# A nanobody against a bacterial ArsR family regulator

The starting design was a 116-residue nanobody, modelled with all three CDR loops against its target, a bacterial DNA-binding transcriptional regulator of the ArsR family.

Target: MRRTPKPMLLDLVFAALSDATRRGLLTRLIDGEATVGELAEPLQMSLPAVSKHLRVLEDAGLLRRRINGRTHYITANPKPLHEAVNWIERHRQMWEGSFDKPASLVERAPPETPAGETGTPEMA

Starting nanobody: QVQLVESGGGLVRTGGSLRLSCAASGSTSYVVNFKWYRQAPGLQREWIATIRRFLGNDYASSVEGRFTGSRENEETVYLYLNNLEPEDTAVYYCEVFNFRSEDTYWGQGTQVTVSS

In silico complex, binder last:
């Protein structure tokens, strides 16, 4: 058995986001910095369980940790999310462009939809 | 299963420098970031650095500016300890998290002793 291919950052970000608890943690962090205890309290989870979720997010680069004494302060880091958003948006545009291709010139004036820009399914 | 081996500790004088290393082996494909901790006698273990694969490193305020981490490759990292002071005397540990198994692994530690 040779080495397993190493994950790309995009793989880690999507894996981290696949869990509802982790998405909730990120949503809470949009409202500002929090301690691990503050994040854990509304979840009714043990601190070790919350810490494991936070470590998954941290290793995907989606949060940063600042330590002052024994207290860990957590903030969201949106940079790695940018890659996931770009991938999703790029593919959404391709798919909608394919579906929106010249079905009609008079069909709604929705320039938001890149109707047939290259005239073809630009991105698969 | 990930095994970690720290090395590079030793005895140095105040103002001296050391390079610690941490080598991971085993199932390392999903080991992304390395963390360095230290534990001085009678104190709790203290986080001091995170060496990241995809983003910049982070350091505790107590060591920022004096300690610098780097990656040799995906399985080995270094921590350069500069301008050492007696208060830096501790056992230094590295720690990794396997993103797939969600398990944490620690090395056995390497002793750093800074004499006056």
């Amino acid at each position: 058995m040779r080495r397993t291919p190493k994950p790309m950052l995009l793989d880690l970000v999507f894996a981290a986001l696949s869990d509802a608890t982790r998405r909730g943690l990120l949503t809470r962090l949009i409202d500002g910095e929090a301690t691990v205890g503050e994040l854990a309290e509304p979840l009714q989870m043990s601190l070790p369980a919350v810490s494991k979720h936070l470590r998954v997010l941290e290793d995907a680069g989606l949060l940063r940790r600042r330590i002052n004494g024994r207290t860990h302060y957590i903030t969201a880091n949106p940079k790695p999310l940018h890659e996931a958003v770009n991938w999703i948006e790029r593919h959404r545009q391709m798919w909608e462009g394919s579906f929106d291709k010249p079905a009609s010139l008079v069909e709604r004036a929705p320039p938001e939809t890149p109707a047939g820009e290259t005239g073809t399914p630009e991105m698969a | 299963q990930v095994q970690l081996v720290e090395s590079g500790g030793g005895l140095v004088r105040t103002g001296g420098s050391l390079r610690l290393s941490c080598a991971a082996s085993g199932s390392t494909s999903y080991v992304v970031n390395f963390k360095w901790y230290r534990q001085a006698p009678g104190l709790q273990r203290e986080w001091i650095a995170t060496i990241r694969r995809f983003l910049g490193n982070d350091y505790a305020s107590s060591v920022e500016g004096r300690f610098t981490g780097s990656r040799e490759n995906e399985e080995t990292v270094y921590l350069y300890l500069n301008n050492l002071e007696p208060e830096d005397t501790a056992v230094y540990y590295c720690e990794v998290f396997n993103f797939r198994s969600e398990d944490t692994y620690w090395g056995q530690g390497t002793q750093v002793t800074v004499s006056s």

Residues are numbered sequentially along each chain, without an antibody numbering scheme. All structures were computer models, and effects on binding were predicted by scoring them, not measured.

CDR1 and CDR2 lay along the target's N-terminal loop, from Thr4 to Met8, and against the helical Leu9 and Leu12 just beyond. CDR3 covered a second target helix bearing Lys52, Arg55, Val56 and Asp59, while the framework reached the target's Ile67 and Arg70. Each trial mutated the incumbent, the best design up to that point.

## The target's N-terminal loop and the region around Gly61

The first trial put tyrosine in place of Ser29, alanine in place of Arg100 and threonine in place of Asp103. Ser29, in CDR1, had touched the target's Thr4 and hydrogen-bonded to its backbone; the two CDR3 residues had no lasting contacts. The modelled interface deteriorated. Tyr29 lay against the target's Pro5, Lys6 and Pro7 without that bond, and the other two still made no steady contact. The loss could not be assigned to any one mutation.

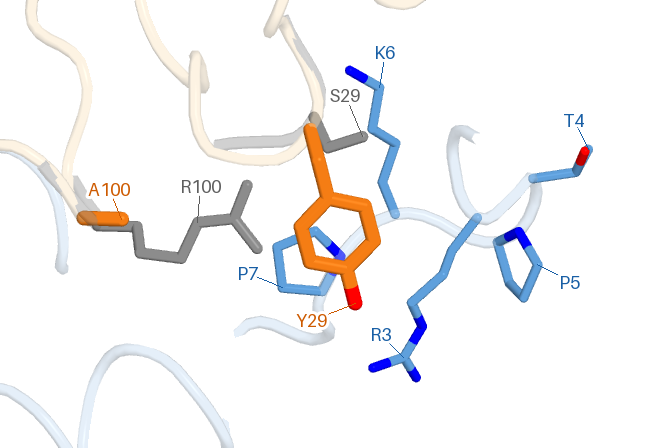
Tyrosine in place of Ser29 and alanine in place of Arg100, with target residues Arg3 to Pro7; in close-ups, old side chains are gray, new ones orange and target residues blue. Throughout, dashed lines are the polar contacts of just the one model drawn; the discussion ignores those that don't recur across predictions.

Trial 2 placed glutamine in place of Leu55, a CDR2 residue resting on the target's Gly61. Predicted binding was improved, and this variant became the incumbent. Gln55 only grazed the target's Leu9, Ala60, Gly61 and Pro80, so its contacts offered little explanation. A polar side chain may simply have suited a partly exposed position.

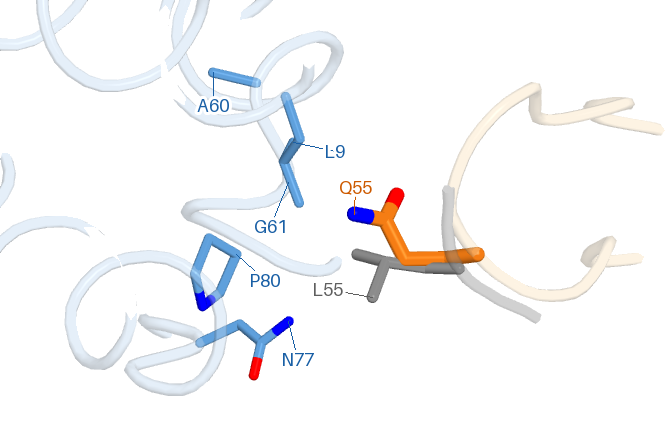
Glutamine in place of Leu55, with the target's Leu9, Ala60, Gly61, Asn77 and Pro80.

Next came methionine in place of Arg53, with tyrosine in place of both Gln55 and Phe97. Arg53 had hydrogen-bonded to the backbone of the target's Pro7, Gln55 had made only glancing contacts, and Phe97 had covered the target's Lys52, Arg55 and Val56. The variant scored far below the incumbent. Met53 touched Pro7 but could not replace the hydrogen bond, and Tyr97 lost Lys52. Tyr55 gained packing and a backbone hydrogen bond to the target's Arg64, yet several contacts with the N-terminal loop vanished, perhaps a poor exchange.

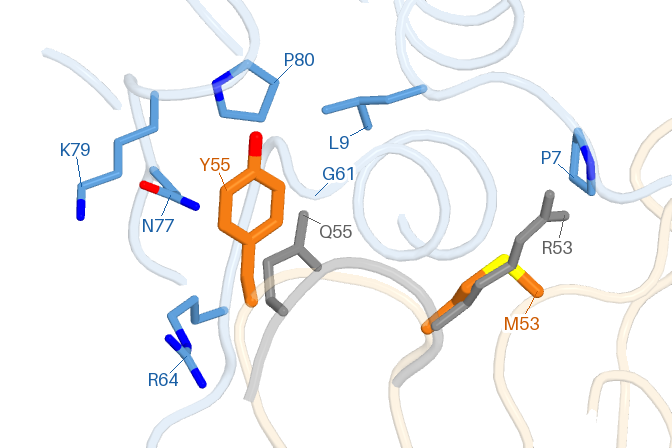
Tyrosine in place of Gln55 and methionine in place of Arg53, with target residues including Pro7, Leu9, Gly61 and Arg64.

## Around the target's Leu12

Trial 4 combined asparagine in place of Arg53 with tyrosine in place of both Phe54 and Glu102. Besides Arg53's bond to Pro7, this involved Phe54's packing on the target's Met8, Leu9 and Leu12. Glu102 had formed a salt bridge with the target's Arg22, a backbone hydrogen bond with Lys52, and packing with Lys52 and Val56. The combination was predicted to be strongly deleterious. The model could not place the nanobody reliably, leaving no contacts to interpret.

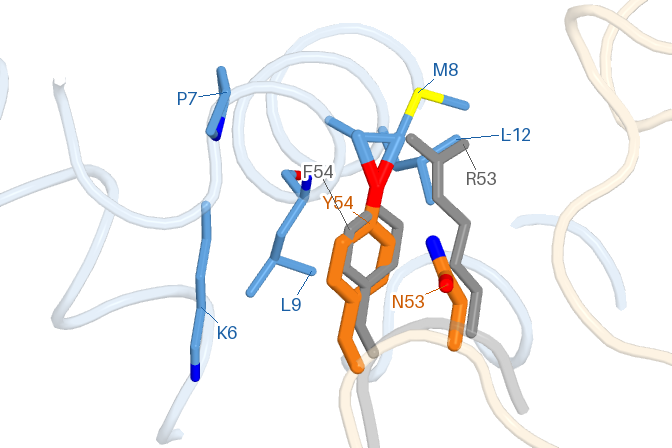
Tyrosine in place of Phe54 and asparagine in place of Arg53, with the target's Lys6, Pro7, Met8, Leu9 and Leu12.

The fifth trial had tryptophan in place of Val32, aspartate in place of Lys35 and glutamine in place of Glu102, Arg22's partner. Val32 had touched the target's Leu12, while Lys35 had paired with the target's Glu58, close to the positive Arg55 and Arg65. Predicted binding was greatly reduced, again without a trustworthy pose. Added bulk and altered charges were both plausible causes.

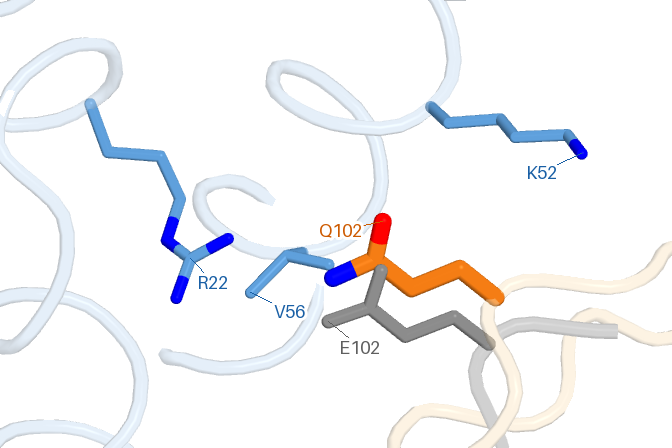
Glutamine in place of Glu102, with the target's Arg22, Lys52 and Val56.

Trial 6 made a single mutation, isoleucine in place of Phe54, whose ring had spanned the target's Met8, Leu9 and Leu12. It was inferior by the score. Ile54 reached only Leu9, suggesting that a smaller, branched side chain covered too little of this hydrophobic patch.

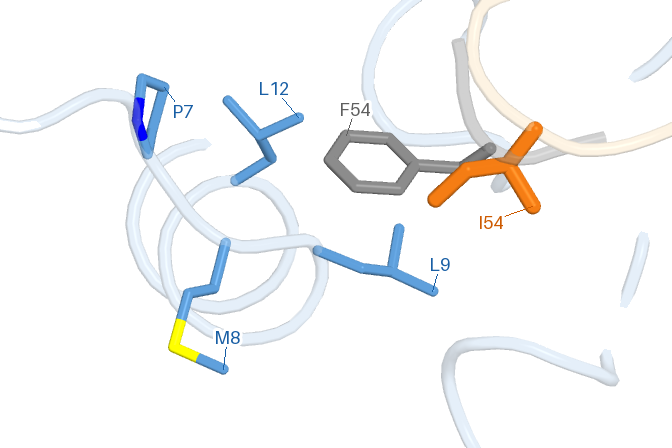
Isoleucine in place of Phe54, with the target's Pro7, Met8, Leu9 and Leu12.

Tyrosine in place of Val32, the CDR1 neighbour of the target's Leu12, was then tried alone. The modelled interface deteriorated sharply. Tyr32 kept Leu12 and added the target's Lys6, but the nanobody's Arg53 lost its bond to Pro7 and sat near the like-charged Lys6. Phe54 also lost Met8, and the nanobody's Glu75 lost its salt bridge to Lys6. The larger ring probably disturbed the surrounding fit.

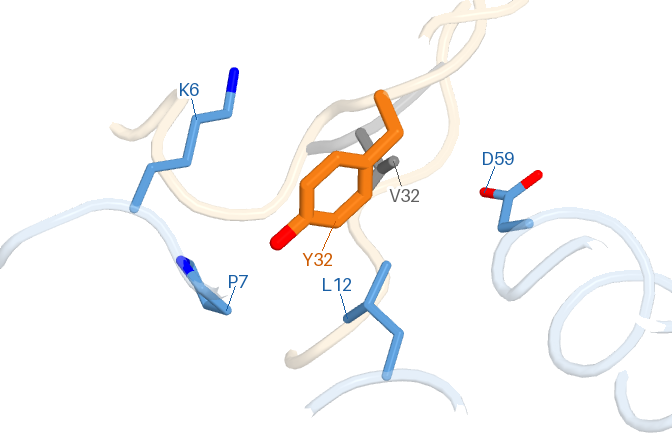
Tyrosine in place of Val32, with the target's Lys6, Pro7, Leu12 and Asp59.

Trial 8 introduced tyrosine in place of both Ser29 and Arg53, and leucine in place of Phe99. The first two had contacted the target's Thr4 and Pro7, respectively, and Phe99 had lain among its Leu12, Ala15, Val56, Asp59 and Ala60. The variant scored above the incumbent and replaced it. In a shifted pose, Tyr29 touched the target's Met8 and hydrogen-bonded to Asp11. Tyr53 rested on Pro5 and Lys6 and bonded to the backbone of Thr4 and Lys6, while Leu99 kept all of Phe99's partners except Ala15. Tyrosine's ability to both pack and hydrogen-bond may have suited the loop, though the three mutations shared the result.

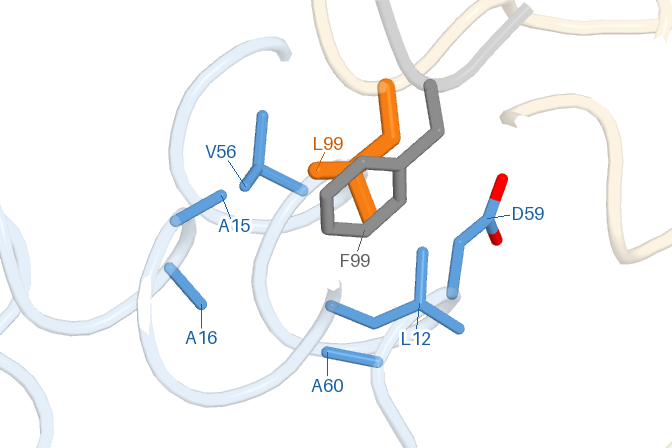
Leucine in place of Phe99, with the target's Leu12, Ala15, Ala16, Val56, Asp59 and Ala60.

## The target helix from Lys52 to Asp59

Trial 9 put tryptophan in place of Phe97, the CDR3 ring lying over the target's Lys52, Arg55 and Val56. Predicted binding fell steeply. Trp97 retained those partners and even hydrogen-bonded to the target's Asp59, although the nanobody's Gln55 and Trp47 lost contacts with Gly61 and His72. The contacts did not readily explain so large a drop; the bigger ring may have fitted awkwardly.

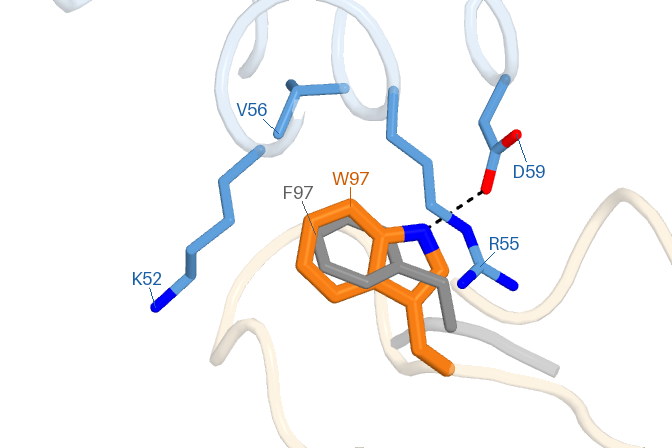
Tryptophan in place of Phe97, with the target's Lys52, Arg55, Val56 and Asp59.

The following trial used alanine in place of Tyr29, aspartate in place of Asn33 and isoleucine in place of Leu99. Tyr29 had engaged the target's Met8 and Asp11, Asn33 had hydrogen-bonded to Asp59, and Leu99 had touched Leu12, Val56, Asp59 and Ala60. The result was inferior by the score. Ala29 merely brushed the loop, Asp33 set a negative charge beside Asp59, and Ile99 kept only Asp59. Any of these could have contributed.

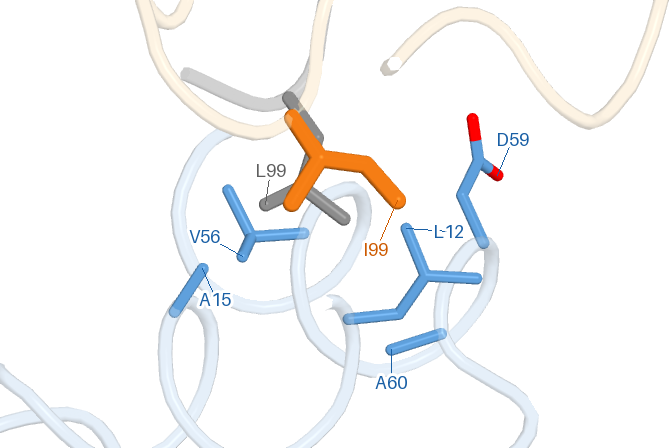
Isoleucine in place of Leu99, with the target's Leu12, Ala15, Val56, Asp59 and Ala60.

Trial 11 had tyrosine in place of Glu95, which had formed a salt bridge with the target's Arg55. This was predicted to be highly deleterious. Tyr95 hydrogen-bonded to Arg55, but the nanobody's Lys35 no longer lay against that arginine. A neutral hydrogen bond was apparently a poor substitute for the charge pair.

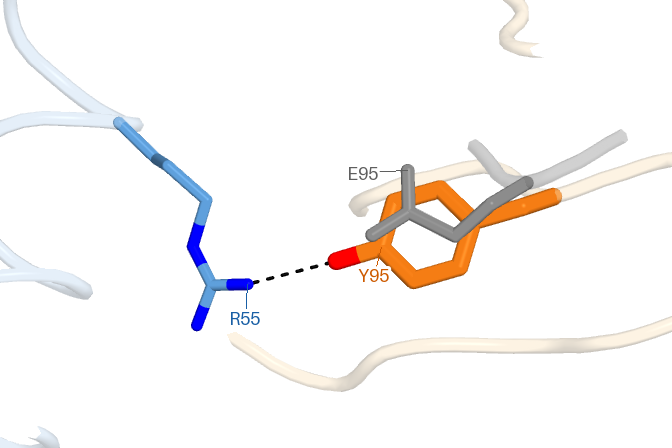
Tyrosine in place of Glu95, with the target's Arg55.

Trial 12 brought lysine in place of Tyr30, glutamine in place of Arg52 and aspartate in place of Phe97. Tyr30 had touched the target's Leu12, Arg52 had paired with its Glu58 near Arg65, and Phe97 had covered the helix. The variant scored far below the incumbent and had no dependable pose. Losing two aromatic rings and a salt bridge together may have removed too much support.

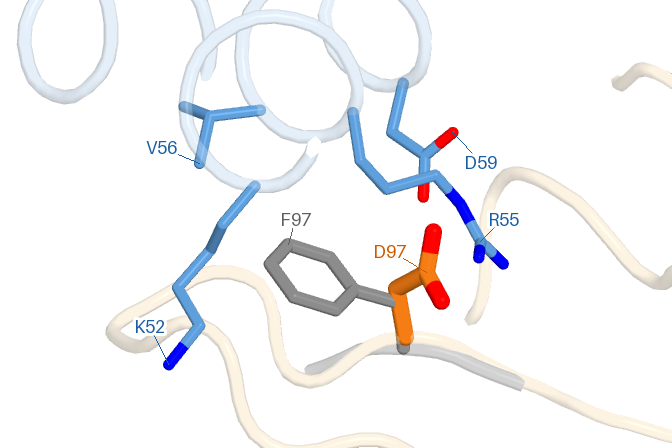
Aspartate in place of Phe97, overlaid on the incumbent's pose, with the target's Lys52, Arg55, Val56 and Asp59.

## CDR2 and the target's Lys6 to Leu12

Trial 13 isolated tyrosine in place of Phe54, which by then touched the target's Leu9 and Leu12. The modelled interface improved, and the mutation was carried forward. Tyr54 covered Met8 as well and hydrogen-bonded to the backbone of Pro7. The pose shifted, with the nanobody's Tyr29 leaving Met8 and Asp11 for Thr4 and Pro5. The hydroxyl probably added a polar anchor while the ring preserved the packing. The same mutation had appeared in trial 4, a reminder that a combination says little about its individual parts.

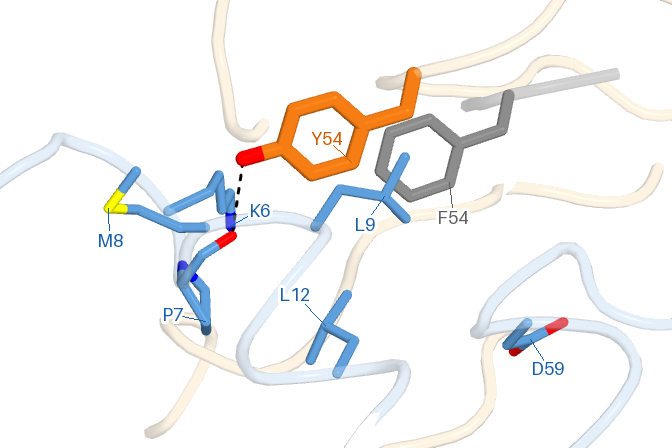
Tyrosine in place of Phe54, with the target's Lys6, Pro7, Met8, Leu9, Leu12 and Asp59.

Trial 14 restored arginine in place of Tyr53, which lay against the target's Lys6. Predicted binding was reduced. Arg53 also touched Lys6, but the pose moved and CDR1 lost contacts with the target's Thr4, Lys6 and Pro7, despite gains elsewhere. Tyrosine may have held this loop better than a flexible, positive side chain could.

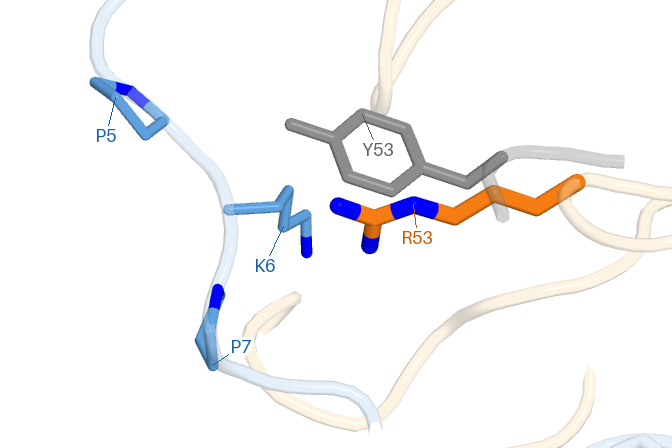
Arginine in place of Tyr53, with the target's Pro5, Lys6 and Pro7.

Then came glycine in place of Tyr54, the residue bridging the target's Pro7 backbone and hydrophobic patch. The variant was far inferior by the score. Gly54 made no lasting contact, and the nanobody's Tyr29 and Gln44 lost hydrogen bonds to the target's Thr4 and Arg70. As with isoleucine, the ring's coverage seemed to be missed.

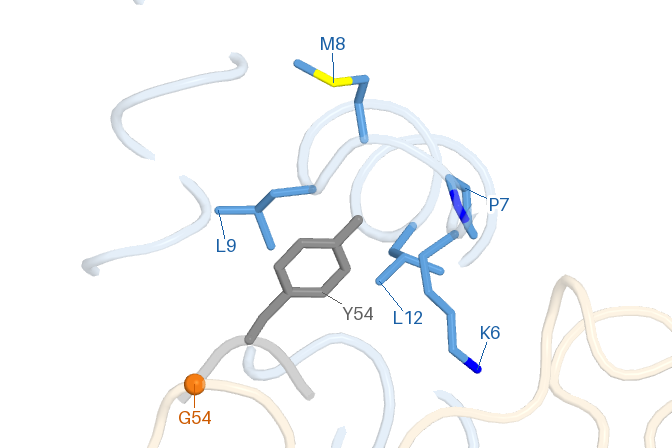
Glycine in place of Tyr54, with the target's Lys6, Pro7, Met8, Leu9 and Leu12.

Trial 16 returned three positions to their starting residues: serine in place of Tyr29, arginine in place of Tyr53 and phenylalanine in place of Tyr54. Together the tyrosines had covered the target from Arg3 to Leu9, plus Leu12. The modelled interface deteriorated. Ser29 and Arg53 only skimmed the loop, and Phe54 kept just Leu9 and Leu12, consistent with the tyrosines jointly securing this region.

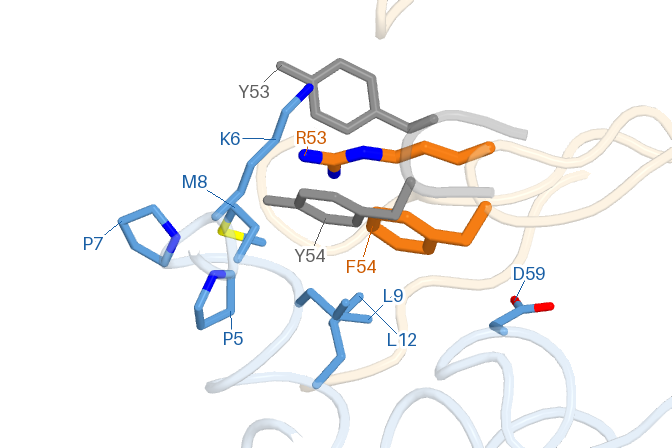
Phenylalanine in place of Tyr54 and arginine in place of Tyr53, with target residues Pro5 to Leu9, Leu12 and Asp59.

## The whole interface

The best design came from trial 13 and carried Tyr29, Tyr53, Tyr54, Gln55 and Leu99. It scored far above the start, with a confidently predicted interface.

Final nanobody: QVQLVESGGGLVRTGGSLRLSCAASGSTYYVVNFKWYRQAPGLQREWIATIRYYQGNDYASSVEGRFTGSRENEETVYLYLNNLEPEDTAVYYCEVFNLRSEDTYWGQGTQVTVSS

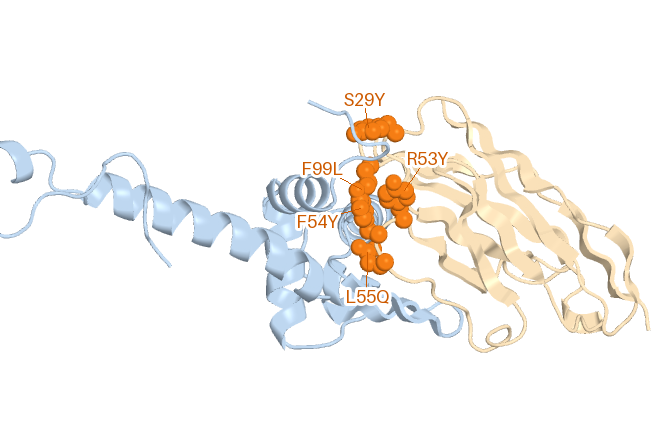
The final complex, with the target pale blue, the nanobody pale orange and side chains that differ from the start as orange spheres.

Along the target's N-terminal loop and hydrophobic patch, the predictions favored aromatic side chains that could also hydrogen-bond. Tyrosine at nanobody positions 53 and 54 had direct support from single mutations; Tyr29 made extensive contacts but was never tested alone. Position 32 did better with compact valine than with tyrosine, and peripheral position 55 did better with glutamine than with leucine.

Across the target's Lys52 to Asp59 helix, the predictions favored keeping the nanobody's Glu95 opposite Arg55 and Phe97 over Val56. Neutral Asn33 beside Asp59 and Leu99 between Leu12 and Val56 completed the modelled fit, though their evidence came only from combinations. The changes to avoid, by these predictions, were shrinking position 54, enlarging 32 or 97, and removing the negative charge at 95.